Biochemist: A tyrosine on a strand, with other aromatic residues nearby, marks this site on the target, a protein from candidate-phyla bacteria that contains a transcription elongation factor GreA/GreB C-terminal domain. The binder is a nanobody, numbered sequentially along its chain.

Target: MNQKVQTKNNSNSTIKIGIPFTCKNSLGKNYTFTIVPEKDSDIYHNKISAYSALGKAILDKSIGEKTKVEAPGGKYEVKILKILNRYG

Starting nanobody: QVQLVESGGGLVQPGGSLRLSCVASGFTFGSVYMNWFRQAPGKEREFVAGVLLGAGFEYYADSVKGRFTVSRDDAKNTVYLQMNSLKPEDTGVYYCKRTTESGGFELWGQGTQVTVSS

Predicted structure:
Amino acid sequence: MNQKVQTKNNSNSTIKIGIPFTCKNSLGKNYTFTIVPEKDSDIYHNKISAYSALGKAILDKSIGEKTKVEAPGGKYEVKILKILNRYG
Amino acid sequence: QVQLVESGGGLVQPGGSLRLSCVASGFTFGSVYMNWFRQAPGKEREFVAGVLLGAGFEYYADSVKGRFTVSRDDAKNTVYLQMNSLKPEDTGVYYCKRTTESGGFELWGQGTQVTVSS
Repeated sequence: MNQKVQTKNNSNSTIKIGIPFTCKNSLGKNYTFTIVPEKDSDIYHNKISAYSALGKAILDKSIGEKTKVEAPGGKYEVKILKILNRYG
Repeated sequence: QVQLVESGGGLVQPGGSLRLSCVASGFTFGSVYMNWFRQAPGKEREFVAGVLLGAGFEYYADSVKGRFTVSRDDAKNTVYLQMNSLKPEDTGVYYCKRTTESGGFELWGQGTQVTVSS
């Protein structure tokens, strides 16, 4: 009998507003972002809006999870690699 | 006022390379997606590749992955599509498209013809 209850990684390893994370695209290239409120968006400093296609797809996701980004030009995958707990 | 202009298309042999440019004017590069699409004769316009400007996050259709590369020069408000190992199936009119980070306010260029033929 397998229980489906799983302990999350320490520190609640899900992507939250304000918490930096790393991810990779379908070619394996790595990126670091922080999801922020739209008014604080600053892509040049890796701060992406929670309202953006990428931000919506990643918010509340866990390490190792792949998610599809439904961007206006098409759909693509991104995989979450690390969550950088700066307040944890 | 606000526009996108593609250039760099042409006639090329199979296996050859081309670099397309998309020059933006009338707006500042920022929190936008810049995407390349193409349309072959008799077919629907299809996604090719794109980039989230500023962050440099690139993404590609499976059909071009490993052969095409998106890049940008923010100082020139320009996005590039480097196309290598071209095949006849890559023939079509290539368009660049801008949308905001939230997906709205689409802007299309007029397109540049790429023909891959022996």

Structural biologist: All the structures and binding effects here are predicted, and none is measured. Initially, the binder's CDR2 loop lies against the target's Tyr31, Phe33 and Tyr76, while its CDR3 reaches the target's Ser52. Each round mutates the parent, the best design so far.

Biochemist: What happens with leucine in place of Tyr59, in CDR2, and tryptophan in place of Ser102, in CDR3?

Structural biologist: The calculation disfavors the pair and gives no reliable pose. Tyr59 rests on the target's Tyr76, while Ser102 has no stable partner, so losing an aromatic contact may contribute.

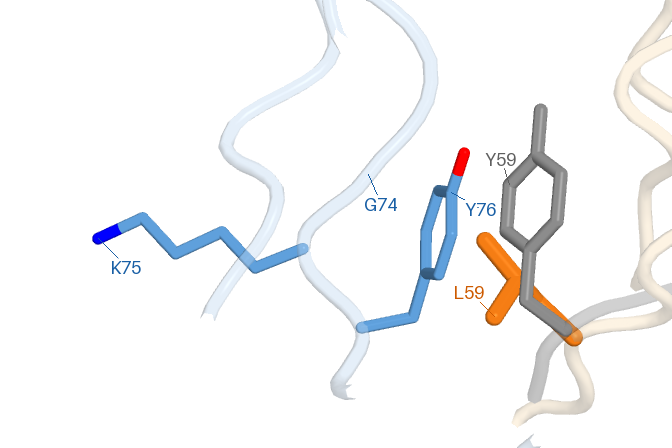
Leucine in place of Tyr59 near the target's Tyr76, with old side chains gray, new ones orange and target residues blue throughout the close-ups. Each close-up shows one of several predicted models, with close polar atoms joined by dashes; some don't hold up in repeat predictions, and the text doesn't count them.

Biochemist: Within CDR2, asparagine in place of Gly54 and methionine in place of Ala55?

Structural biologist: Also disfavored, with the placement uncertain. Gly54 grazes the target's Ile43 and Tyr44, and Ala55 meets its Phe33. Larger residues may crowd that space.

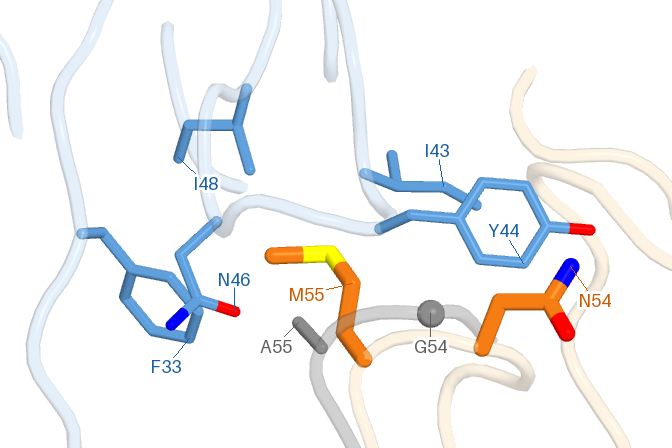
Asparagine 54 and methionine 55 near the target's Phe33, Ile43 and Tyr44.

Biochemist: Valine in place of Gly54, serine in place of Gly56 and glutamate in place of Gly103?

Structural biologist: These are disfavored, and no dependable complex emerges. The glycines only brush the target, at Ile43 and Tyr44, Tyr31, and Pro72 respectively. Their value may lie in the backbone shapes glycine allows.

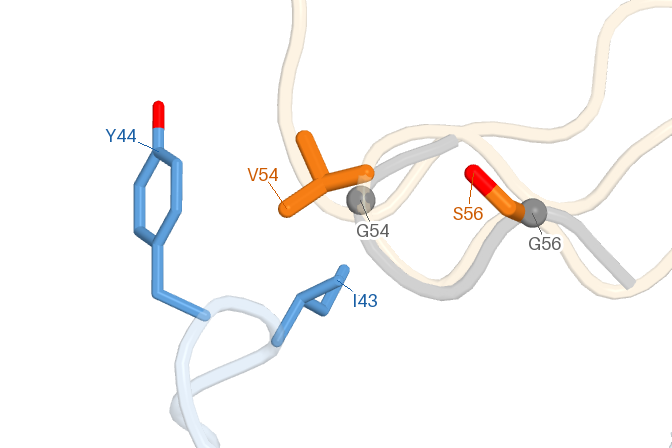
Valine 54 and serine 56 with the target's Ile43 and Tyr44.

Biochemist: Threonine in place of Ala55, with phenylalanine in place of Tyr59?

Structural biologist: The calculation strongly favors this, and it becomes the parent. Thr55 keeps the target's Phe33 and adds Ile43, plausibly filling a small gap, while Phe59 stays on the target's Tyr76. Elsewhere, the binder's Tyr33, in CDR1, now contacts Ala71 and Tyr76 and hydrogen-bonds to the latter, although its Glu101 lets go of Ser41, Ile43 and Ser49. Neither mutation can take sole credit.

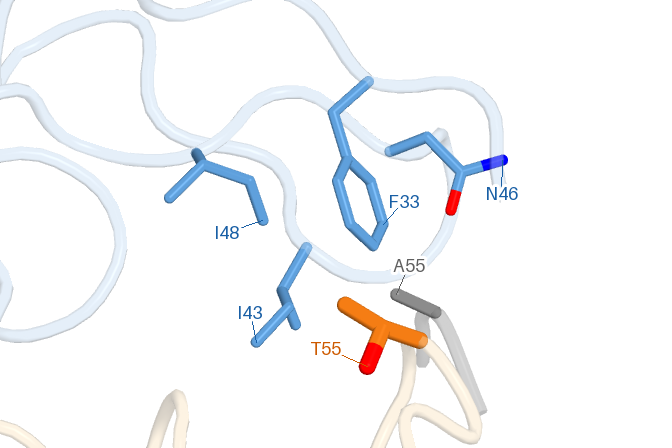
Threonine in place of Ala55 beside the target's Phe33 and Ile43.

Biochemist: Arginine in place of Gly56, leucine in place of Phe57 and proline in place of Glu101?

Structural biologist: Heavily disfavored, with no trustworthy pose. In the parent, Phe57 nestles among the target's Asn25, Tyr31, Phe33, Tyr76 and Val78, Gly56 makes a backbone hydrogen bond to Tyr31, and Glu101 hydrogen-bonds to Ser52. Any of these could be disrupted.

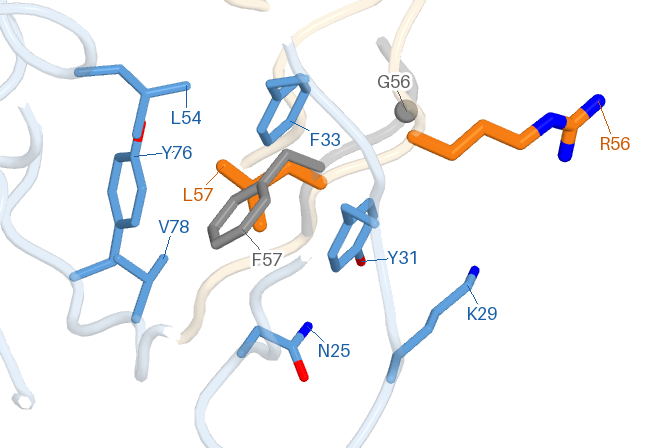
Arginine 56 and leucine 57 near the target's Tyr31, Phe33 and Tyr76.

Biochemist: Tyrosine in place of Phe57, plus isoleucine in place of Thr99 in CDR3?

Structural biologist: This pair is favored and carried forward. Tyr57 retains the ring's contacts and adds hydrogen bonds to the backbone of the target's Lys24 and Glu77, so the pocket seems to suit a ring with a polar tip. Ile99 sits on the target's Pro72 as threonine does, and its greater hydrophobicity may also help.

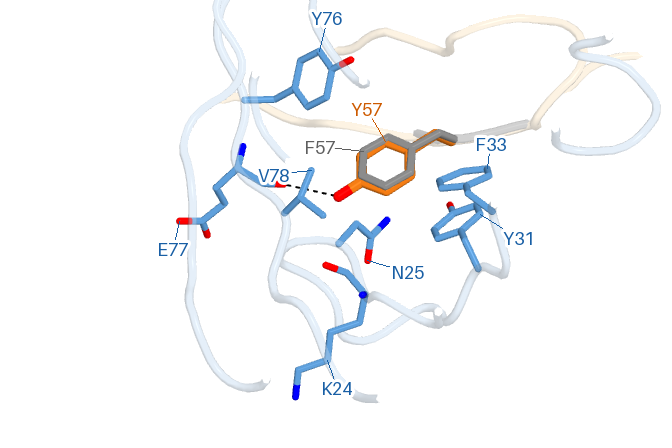
Tyrosine in place of Phe57 with the target's Lys24, Tyr31, Tyr76 and Glu77.

Biochemist: Leucine in place of both Gly54 and Thr55?

Structural biologist: The calculation strongly disfavors that and cannot place the binder with confidence. Two leucines may be too bulky where the parent meets the target's Phe33 and Ile43.

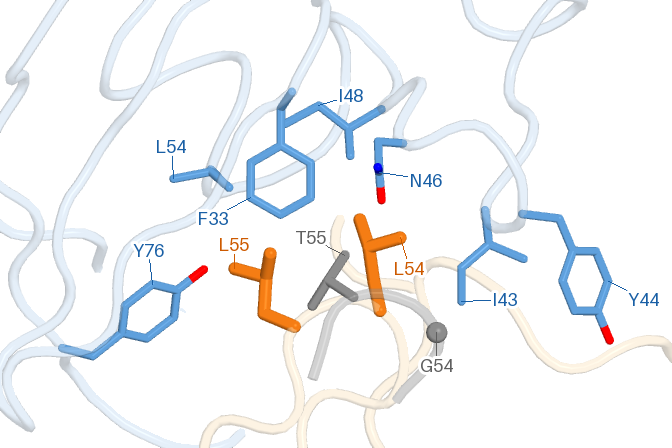
Leucines 54 and 55 near the target's Phe33, Ile43 and Tyr44.

Biochemist: Isoleucine in place of Thr28, aspartate in place of Glu101 and tyrosine in place of Phe105?

Structural biologist: Favored, so all three enter the parent. The shorter Asp101 keeps the target's Ser52, adds Ala53 and hydrogen-bonds to its backbone. Ala53 is helical, and a carboxylate suits a free helix amide. Positions 28 in CDR1 and 105 in CDR3 have no lasting target contact before or after, making aspartate the likeliest contributor, though it isn't tested alone.

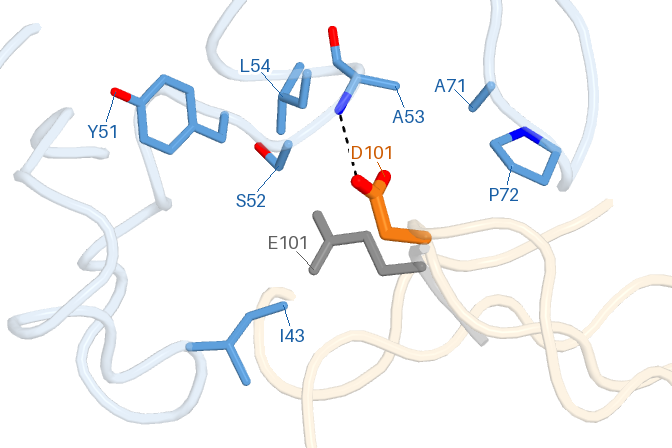
Aspartate in place of Glu101 beside the target's Ser52 and Ala53.

Biochemist: Asparagine in place of Ser31, tryptophan in place of Tyr57 and proline in place of Ser102?

Structural biologist: They are strongly disfavored despite new contacts: Asn31 settles onto the target's Ile43, Pro102 reaches Glu38, Tyr51 and Ser52, and Trp57 adds Cys23. But Tyr57's hydrogen bonds vanish, as do the backbone bonds from the binder's Glu58 to the target's Asn25 and Tyr31. The larger ring may push CDR2 out of alignment.

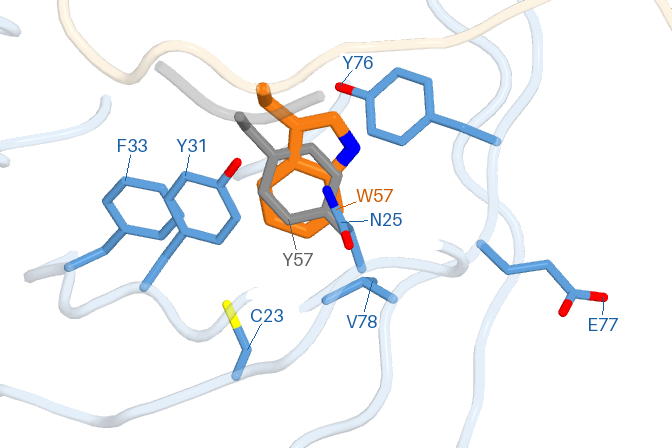
Tryptophan in place of Tyr57 among the target's Cys23, Asn25, Tyr31 and Tyr76.

Biochemist: Phenylalanine in place of Gly54, arginine in place of Glu58 and serine in place of Asp101?

Structural biologist: The calculation weighs heavily against them, leaving the pose unresolved. Glu58 forms a salt bridge with the target's Lys29, which arginine would be expected to repel. Added bulk at 54 and the missing carboxylate at 101 are also suspects.

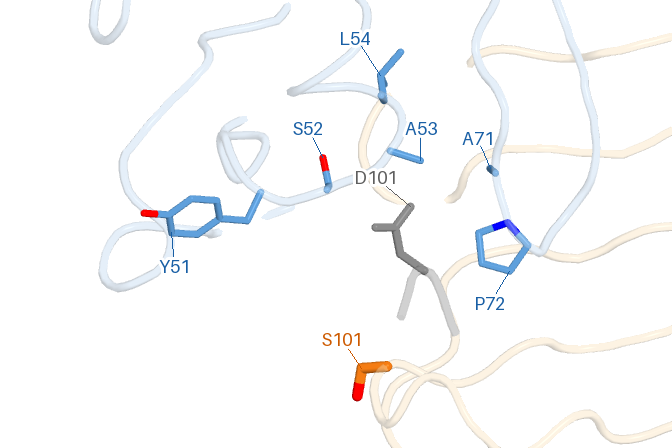
Serine in place of Asp101, overlaid on the parent's pose, near the target's Ser52 and Ala53.

Biochemist: Asparagine in place of Gly30, in CDR1, and glutamate in place of Tyr57?

Structural biologist: Strongly disfavored, without a credible pose. Gly30 only skims the target's Ile43, so the likelier cost is swapping Tyr57's ring for a charge in a largely hydrophobic pocket.

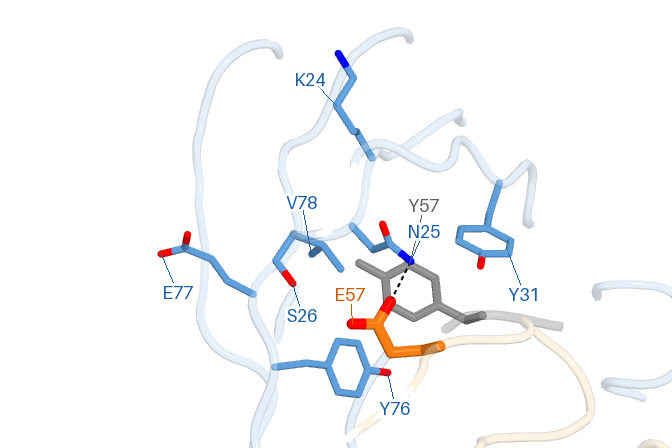
Glutamate in place of Tyr57 near the target's Tyr31, Tyr76 and Glu77.

Biochemist: Methionine in place of Tyr33, with phenylalanine in place of Gly54?

Structural biologist: This too is heavily disfavored, and the pose is uncertain. Tyr33 covers the target's Ala71, Gly73 and Tyr76, and methionine has neither its ring nor its hydroxyl. Replacing Gly54 could equally be responsible.

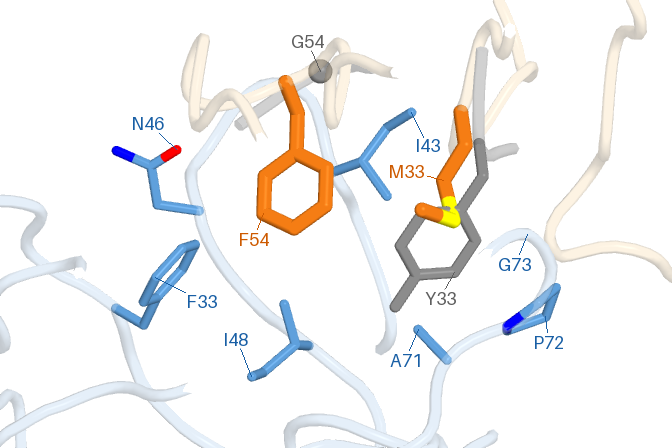
Methionine 33 and phenylalanine 54 with the target's Phe33, Ile43, Ala71 and Gly73.

Biochemist: Tyrosine in place of Leu52, methionine in place of Gly54 and glutamate in place of Thr55?

Structural biologist: The calculation sharply disfavors the trio and finds no convincing arrangement. Leu52 and Thr55 both lean on the target's Ile43, a nonpolar surface probably ill suited to more bulk and a charge.

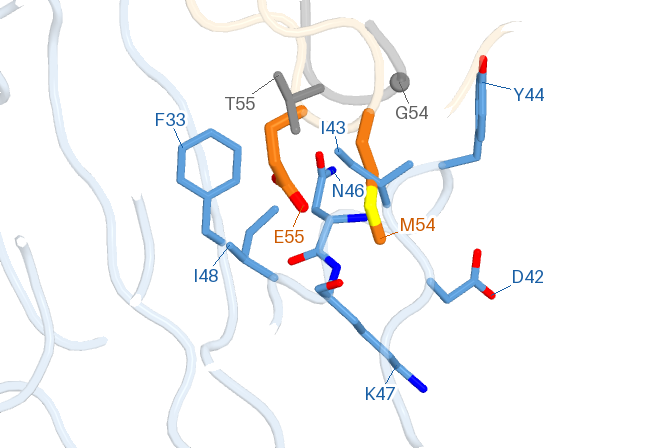
Methionine 54 and glutamate 55, overlaid on the parent's pose, near the target's Phe33 and Ile43.

Biochemist: Isoleucine in place of Leu52 and valine in place of Leu53?

Structural biologist: Disfavored, though less severely. Leu52's firm contact with the target's Ile43 gives way to glancing ones with Ile43, Leu54 and Tyr76. Val53 brushes Ile43 and Tyr44 just as leucine does. Side-chain shape at 52 seems to matter.

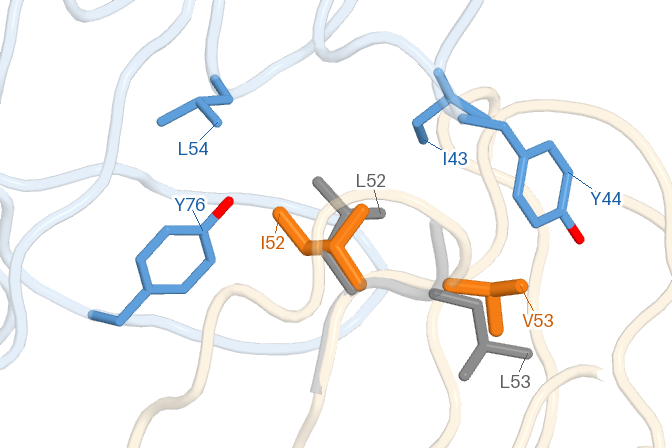
Isoleucine 52 and valine 53 near the target's Ile43, Tyr44, Leu54 and Tyr76.

Biochemist: Histidine in place of Tyr33 and arginine in place of Ser102?

Structural biologist: These are strongly disfavored. Arg102 gains a salt bridge to the target's Glu38, and His33 still hydrogen-bonds to Tyr76, but the smaller ring no longer packs against Ala71 or Tyr76. The binder's Asn35 and Phe59 also lose Gly73. Lost packing apparently outweighs the new charge pair.

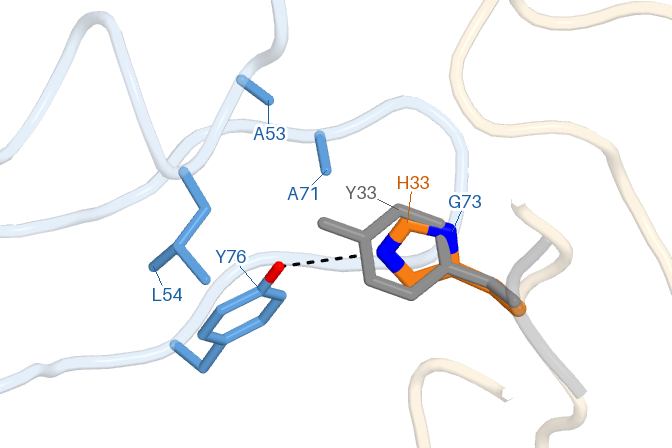
Histidine in place of Tyr33 beside the target's Ala71, Gly73 and Tyr76.

Biochemist: Asparagine in place of Leu52, and glutamate in place of Lys97 in CDR3?

Structural biologist: The calculation strongly disfavors the pair, with no settled pose. Polar asparagine is probably a poor partner for the target's Ile43. Lys97 only grazes the target's Pro72, so contacts say little about its charge reversal.

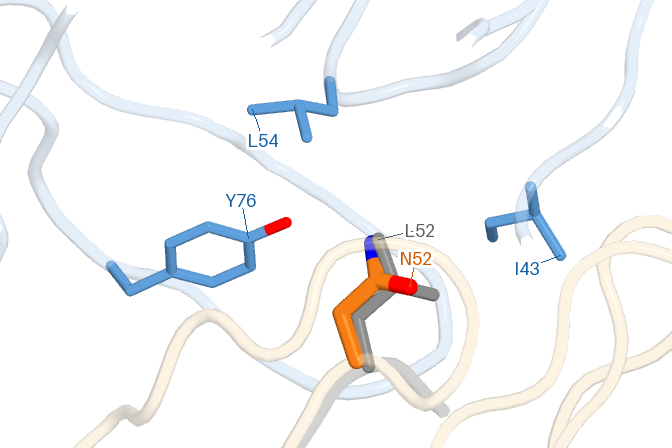
Asparagine in place of Leu52, overlaid on the parent's pose, near the target's Ile43.

Biochemist: Threonine in place of Leu53 and serine in place of Asp101?

Structural biologist: Disfavored by a wide margin. Ser101 gives up the target's Ser52 and Ala53, backbone bond included, and Thr53 just brushes Ile43. The binder's Leu52 also leaves Ile43, and its Asn35 and Phe59 leave Gly73. This fits an anchoring role for aspartate, though threonine may share the blame.

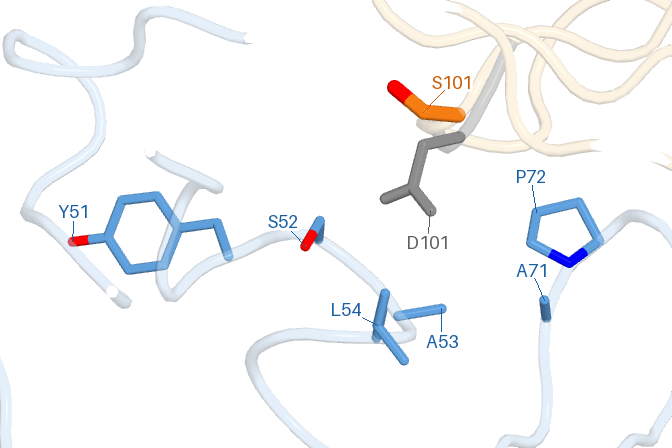
Serine in place of Asp101 near the target's Ser52 and Ala53.

Biochemist: Which design comes out best?

Structural biologist: The one carrying Ile28, Thr55, Tyr57, Phe59, Ile99, Asp101 and Tyr105. The calculation greatly favors it over the start, and its interface is confidently predicted.

Its sequence: QVQLVESGGGLVQPGGSLRLSCVASGFIFGSVYMNWFRQAPGKEREFVAGVLLGTGYEFYADSVKGRFTVSRDDAKNTVYLQMNSLKPEDTGVYYCKRITDSGGYELWGQGTQVTVSS

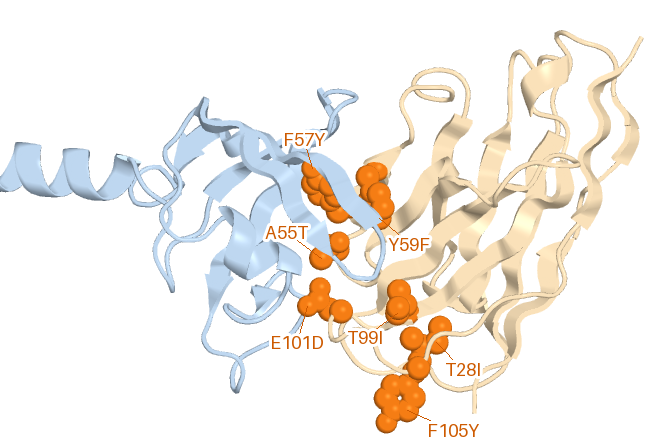
The final complex, target pale blue and binder pale orange, with side chains that differ from the start as orange spheres.

Biochemist: What does this target want from a binder?

Structural biologist: The predictions favor a CDR2 with tyrosine at 57, its ring among the target's aromatics and its hydroxyl reaching the backbone. Beside it, Gly56 and Glu58 supply backbone hydrogen bonds, and Glu58 pairs with the target's Lys29. The binder's Tyr33 and Phe59 cover the target's Gly73 and Tyr76, while Leu52 and the compact Thr55 meet its Ile43. In CDR3, Ile99 rests on the target's Pro72, and Asp101 holds the backbone of its Ala53.

The calculation disfavors every design that replaces Gly54 or Ser102, moves 57 away from phenylalanine or tyrosine, or gives up Tyr33, Leu52 or Asp101. Those mutations always come in combinations, so individual blame remains an inference. The predictions suggest avoiding extra bulk at 54 and 55, positive charge at 58, and new peripheral contacts gained at the expense of central packing and hydrogen bonds.